# Nanobody variants against a MoaD/ThiS family protein

The nanobody covers a patch of helices and loops on a MoaD/ThiS family protein from Candidatus Verstraetearchaeota, a surface that mixes hydrophobic side chains with many acidic ones. All structures here are computed predictions, and every outcome comes from evaluating the modelled interface, not from measurement.

Target sequence: MAIRIEFFATLRELLGTNSVELNCADTVGDAIFALIERFGEVFRDAVMEGEKIKEMVKILVNGRDVRELRGLETELSDGDCISIFPPVAGG

Starting nanobody (VHH): QWQLVESGGGLVQAGGSLRLSCTASGFTGLVLAWGWYRQTAGNEREWVAFISKRGSTEYADSVKGRFTISRDNAKNTVYLQMNSLKPEDTAVYYCAALLSGRWGFSWGQGTPVTVSS

Numbering is sequential along each chain and follows no antibody scheme. Edits are always to the binder, and each trial is compared with the current lead, which at first is the starting design.

## Trial 1: F50->I

Binder F50, in CDR2, rests against target D30 and F33. With isoleucine in its place, predicted binding is about the same, and the lead is unchanged. I50 touches target A34 instead, while binder W47 picks up target F33 and I36, which may make up for the missing ring.

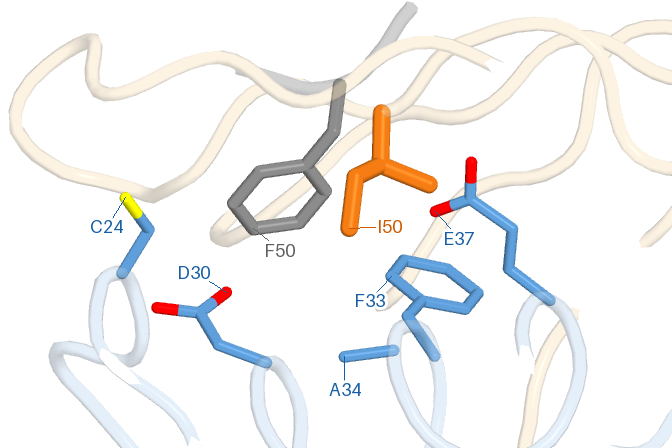
F50->I, with the old side chain in gray, the new one in orange, and target residues including D30, F33 and A34 in blue. These views use one predicted model apiece and draw its polar contacts as dashes; a bond that most other predictions lack is treated as absent in the text.

## Trial 2: L32->K

This edit puts a positive charge at binder L32, a CDR1 residue that lies against target E73. It is expected to reduce affinity and is dropped. The variant cannot be placed reliably on the target, so no contacts explain the result. A nearby acid is evidently no guarantee that lysine will help.

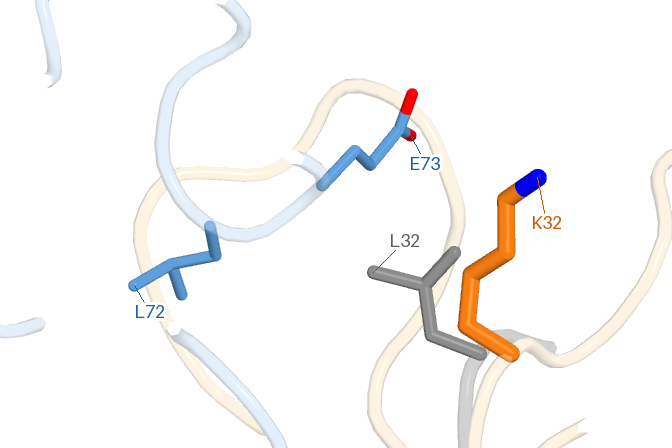
L32->K beside target L72 and E73.

## Trial 3: A33->S

Binder A33 in CDR1 touches the ring of target F33, and serine adds a hydroxyl to it. The modelled interaction gets stronger, and this variant becomes the current lead. S33 trades the ring contact for a hydrogen bond to target D30. A small donor probably suits this spot because it can reach the carboxylate without crowding its neighbours.

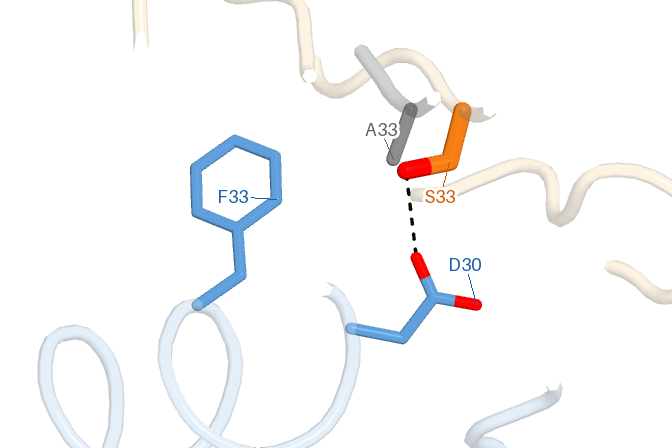
A33->S with target D30 and F33.

## Trial 4: G104->A and S106->A

Both binder positions are in CDR3. G104 grazes target E51, K52, I53 and L72, and S106 only brushes E51. Together the alanines are expected to hurt, and neither is kept. No dependable model of the complex emerges. Added bulk at 104 or the lost hydroxyl at 106 could be responsible, but this trial cannot separate them.

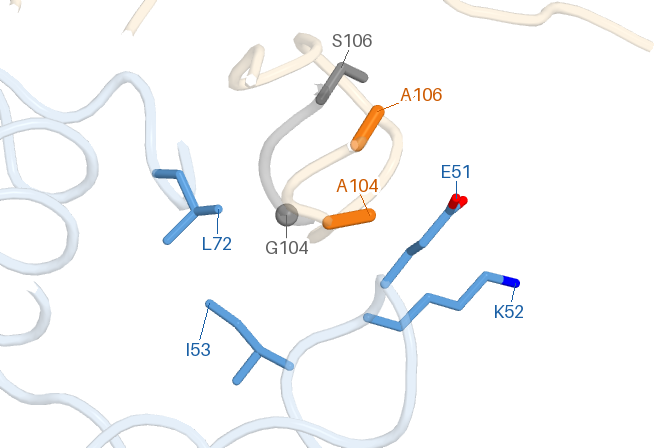
G104->A and S106->A near target E51, K52, I53 and L72.

## Trial 5: F50->S and S100->I

Binder F50 lies against target D30 and F33, while S100 in CDR3 hydrogen-bonds to target E73. Replacing both is predicted to diminish binding sharply, so the lead stands. The binding geometry is too uncertain to read. One edit removes an aromatic ring and the other a bonding hydroxyl, and either loss could contribute.

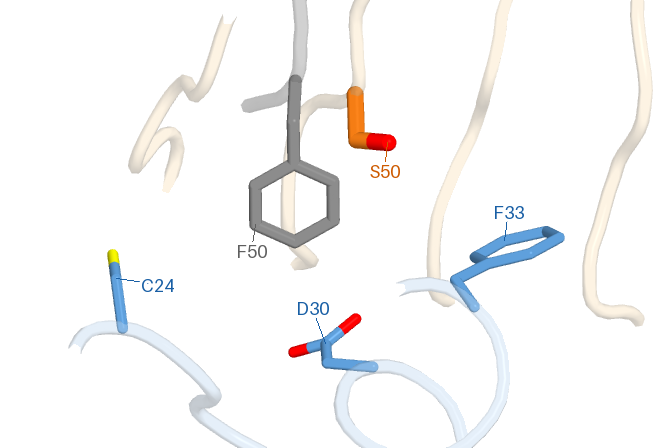
F50->S with target C24, D30 and F33.

## Trial 6: S33->D and S100->T

These binder serines each hydrogen-bond to a target acid, S33 to D30 and S100 to E73. The modelled interaction gets much weaker, and both edits are discarded. The variant has no trustworthy placement on the target. Repulsion between the new aspartate and target D30 is a plausible cause, since threonine at least retains a hydroxyl, but neither edit is tested alone.

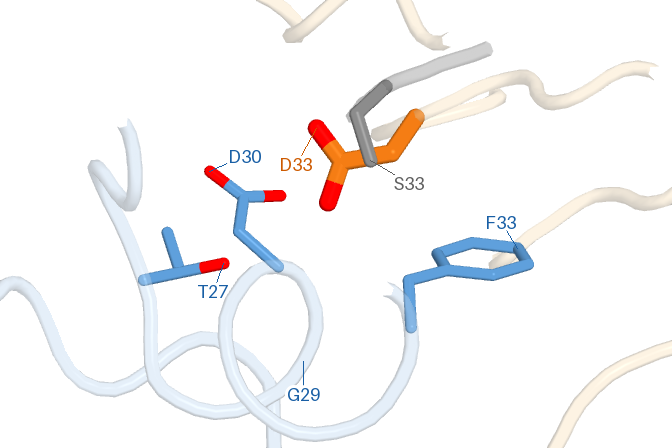
S33->D among target T27, G29, D30 and F33.

## Trial 7: G35->W

Binder G35 in CDR1 makes only glancing contact with target F33, and the edit replaces the smallest residue with the largest. It is expected to enhance affinity, and W35 joins S33 in the current lead. The indole sits against target F33, while binder F50 loses its own contact with that ring. Tryptophan likely fills space that glycine leaves open and covers the exposed phenylalanine more fully.

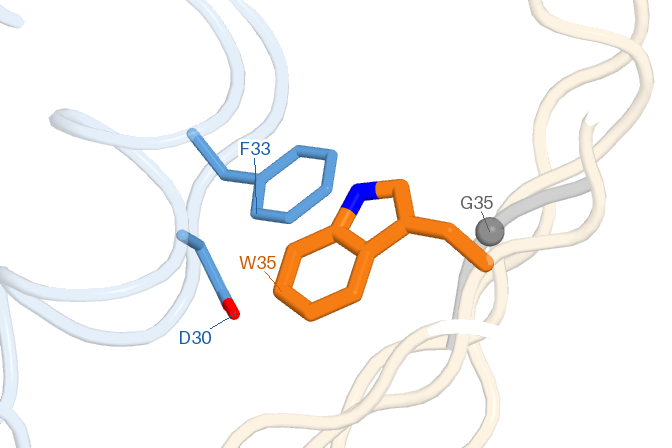
G35->W with target D30 and F33.

## Trial 8: S33->R

Arginine replaces binder S33, the hydrogen-bond partner of target D30. The edit is predicted to diminish binding, so serine stays. R33 does form a salt bridge with D30, but binder F50 loses contact with that residue and binder W47 leaves target E37. Although other contacts appear, fitting in the long side chain seems to cost more than the charge pair returns.

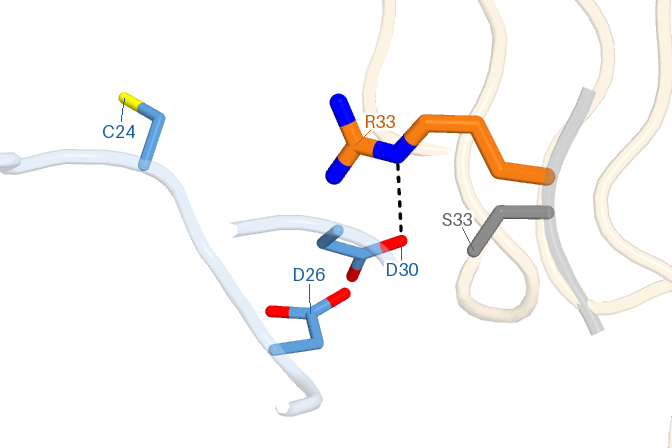
R33, from the edit S33->R, near target C24, D26 and D30.

## Trial 9: R54->K

Binder R54 in CDR2 forms salt bridges with target D26 and E75, and also meets D26 through packing and a backbone hydrogen bond. Lysine leaves expected affinity essentially unchanged and is not adopted. K54 keeps the packing and the backbone bond but lacks the salt bridges, which suggests that they add little here.

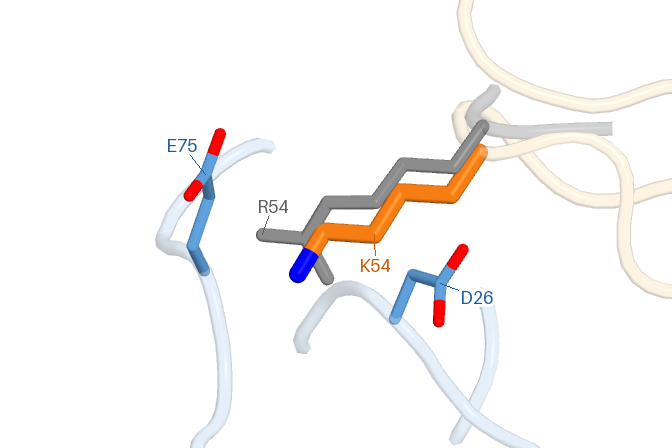
R54->K with target D26 and E75.

## Trial 10: S33->T

Threonine adds a methyl group to binder S33, whose hydroxyl bonds to target D30. The modelled interaction is about as strong as before, and the lead keeps serine. T33 preserves the hydrogen bond and also presses against D30, while binder F50 loses its contact there. A short side chain with a hydroxyl appears to be what this position favors.

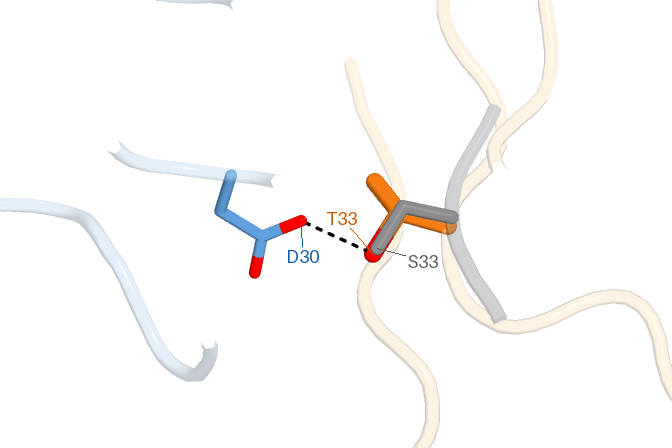
S33->T beside target D30.

## Trial 11: S56->I

Binder S56 in CDR2 only skims target C24. Isoleucine is expected neither to help nor to hurt, and it is not carried forward. I56 is just as marginal, lightly touching target D26, so the position probably lies too near the rim to matter much. Binder R54 loses its salt bridge to target E75, again with no evident cost.

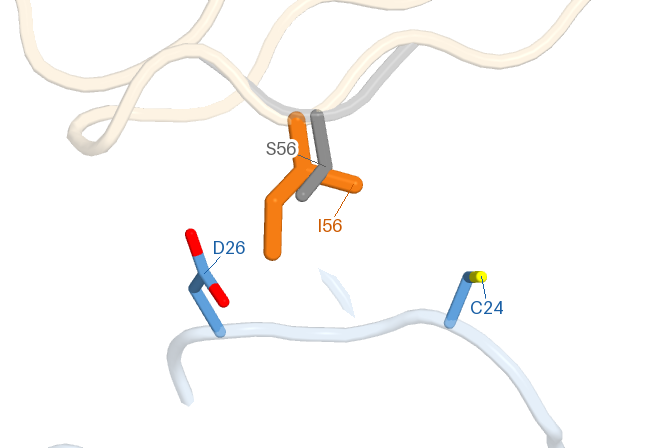
S56->I near target C24 and D26.

## Trial 12: G104->A

Here binder G104 changes alone, in its place just off target E51, K52, I53 and L72. The added methyl is expected to reduce affinity greatly, and glycine is retained. A104 presses on target E51 and K52, while neighbouring binder W103 loses its hydrogen bonds to target I53 and its contact with I59. Glycine probably allows the close approach or backbone shape that seats W103. This edit could also account for the result of trial 4, though that trial starts from a different lead.

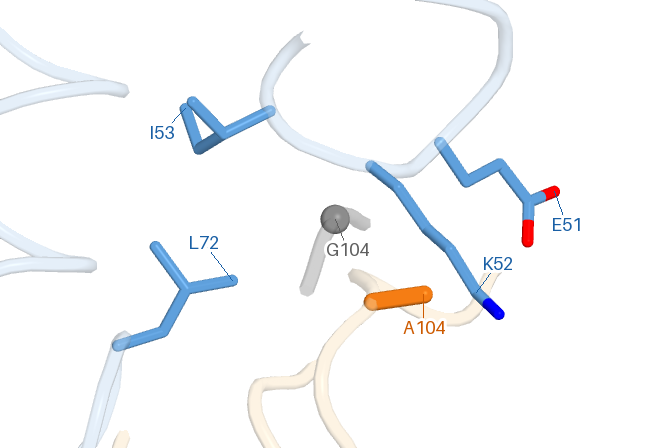
G104->A with target E51, K52, I53 and L72.

## Trial 13: L32->I and R102->Y

Binder L32 lies against target E73, and R102 in CDR3 scarcely reaches target L72. The pair of edits is predicted to boost binding, and both enter the current lead. Binder I32 keeps the E73 contact, and Y102 settles against target K52. Target E37 also gains a hydrogen bond from binder Y37 and loses contact with binder W47.

An aromatic ring can lie along the hydrocarbon part of a lysine without the repulsion that arginine would bring. That may explain the gain, but the credit cannot be assigned to either edit alone.

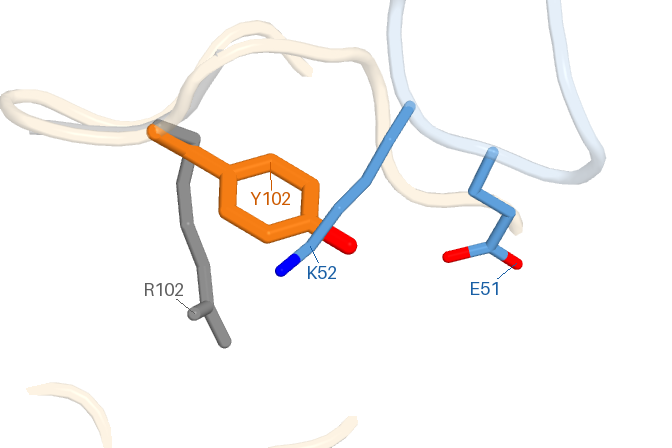
R102->Y beside target E51 and K52.

## Trial 14: W103->Q and S106->H

Binder W103 in CDR3 nestles among target I53, I59, V66, R67, G71 and L72 and hydrogen-bonds to the backbone of I53. Binder S106 lightly touches target E51. With both replaced, the modelled interaction gets far weaker, and the lead is unchanged.

Q103 finds no lasting contact, H106 remains peripheral, and binder Y102 shifts from target K52 to R70 and E73. Binder S100 also loses its bond to E73. Loss of the indole is the likeliest cause, although the histidine may contribute.

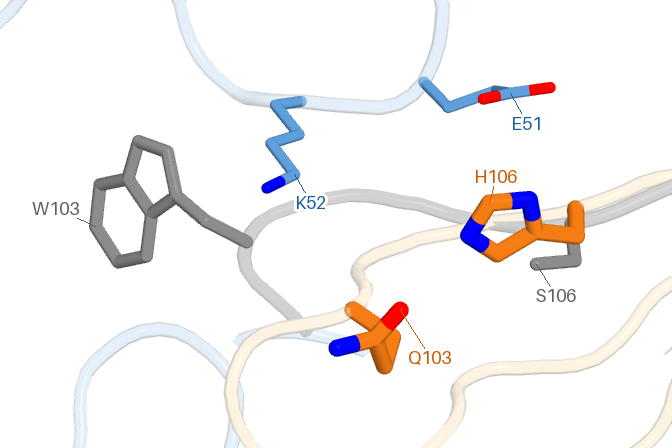
W103->Q and S106->H near target E51 and K52, with the old binder laid onto the new pose.

## Trial 15: W35->G and W103->S

Binder W35 covers target F33, and W103 occupies the pocket around target I53 and L72. Exchanging them for small residues is expected to hurt badly, and both tryptophans stay. The prediction offers no reliable arrangement of the complex. Stripping hydrophobic bulk from separate parts of the interface probably leaves too little to hold the binder in place.

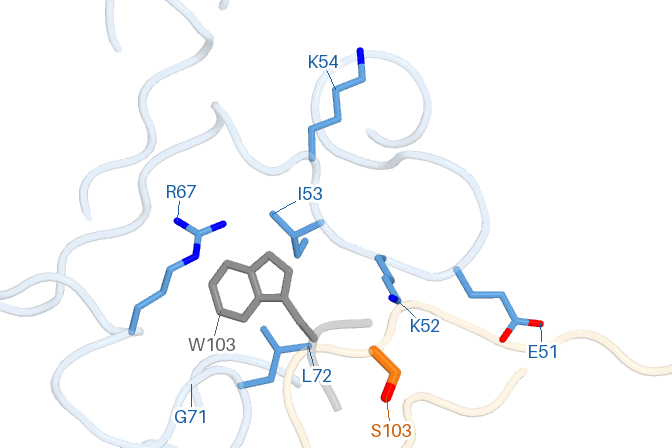
W103->S with target residues including I53, R67, G71 and L72.

## Trial 16: W103->S

This time only binder W103 changes, the residue that fills the pocket and bonds to target I53. The edit is predicted to diminish binding and is not kept. S103 merely grazes target K52 and L72, and binder A96, L98 and Y102 lose contacts with target F33, G29 and K52 respectively. New contacts from binder W47, F105 and W107 apparently cannot replace the indole. The drop is smaller than in trial 15, which supports a separate contribution from W35.

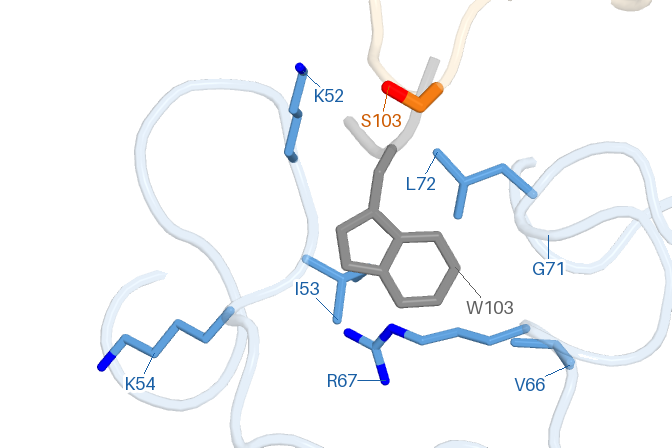
W103->S with target residues including K52, I53, V66 and L72.

## Trial 17: R54->H

In the current lead, binder R54 rests on target D26 and forms a salt bridge with E75. Histidine makes no appreciable difference to predicted affinity, so arginine remains. H54 keeps the D26 contact and hydrogen-bonds to E75. As with lysine, the position seems not to depend on a salt bridge.

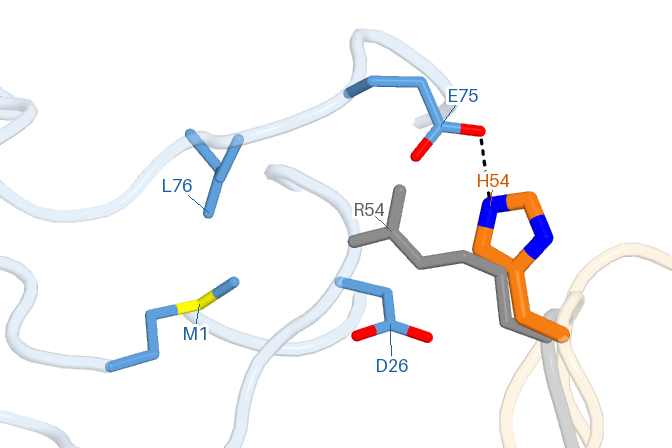
R54->H with target M1, D26, E75 and L76.

## The resulting design

The best design overall is the lead from trial 13, which carries L32->I, A33->S, G35->W and R102->Y. Its modelled interaction is far stronger than that of the starting design, and its interface is predicted with confidence.

Final sequence: QWQLVESGGGLVQAGGSLRLSCTASGFTGLVISWWWYRQTAGNEREWVAFISKRGSTEYADSVKGRFTISRDNAKNTVYLQMNSLKPEDTAVYYCAALLSGYWGFSWGQGTPVTVSS

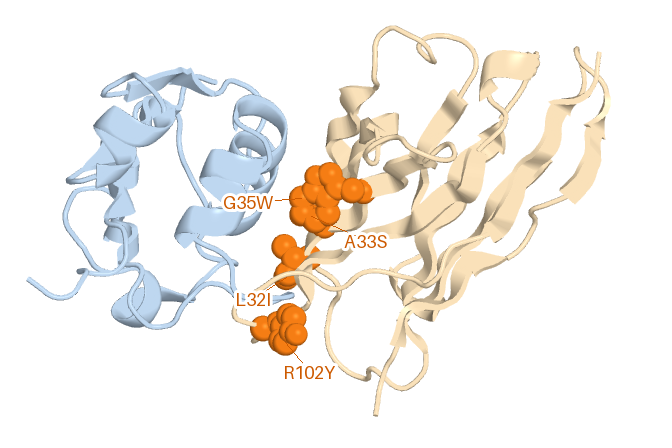
The whole final complex, with the target in pale blue, the binder in pale orange and the side chains that differ from the start as orange spheres.

## What this target wants from a binder

The predictions favor large aromatic side chains on the target's hydrophobic areas. Binder W103 fills the pocket lined by target I53, I59, V66 and L72, and glycine at binder position 104 appears to let it seat. Binder W35 covers target F33, along with Y37, A96, F105 and W107. Backbone hydrogen bonds from binder W103 and F105 fasten CDR3 to target I53 and E51.

At the neighbouring acids, the models favor small hydroxyl groups. Serine or threonine at binder position 33 bonds to target D30, and binder S100 bonds to target E73, though its value is never isolated. Isoleucine at binder position 32 and tyrosine at 102 are favored as a pair. CDR2 is more forgiving, with little predicted change from isoleucine at 50 or 56, or from lysine or histidine at 54.

The predictions argue against shrinking either binder tryptophan at 35 or 103, enlarging G104, and, less certainly, placing an acid opposite target D30. They also discourage adding positive charge simply because the surface is acidic: lysine at binder position 32 and arginine at 33 are both expected to reduce affinity.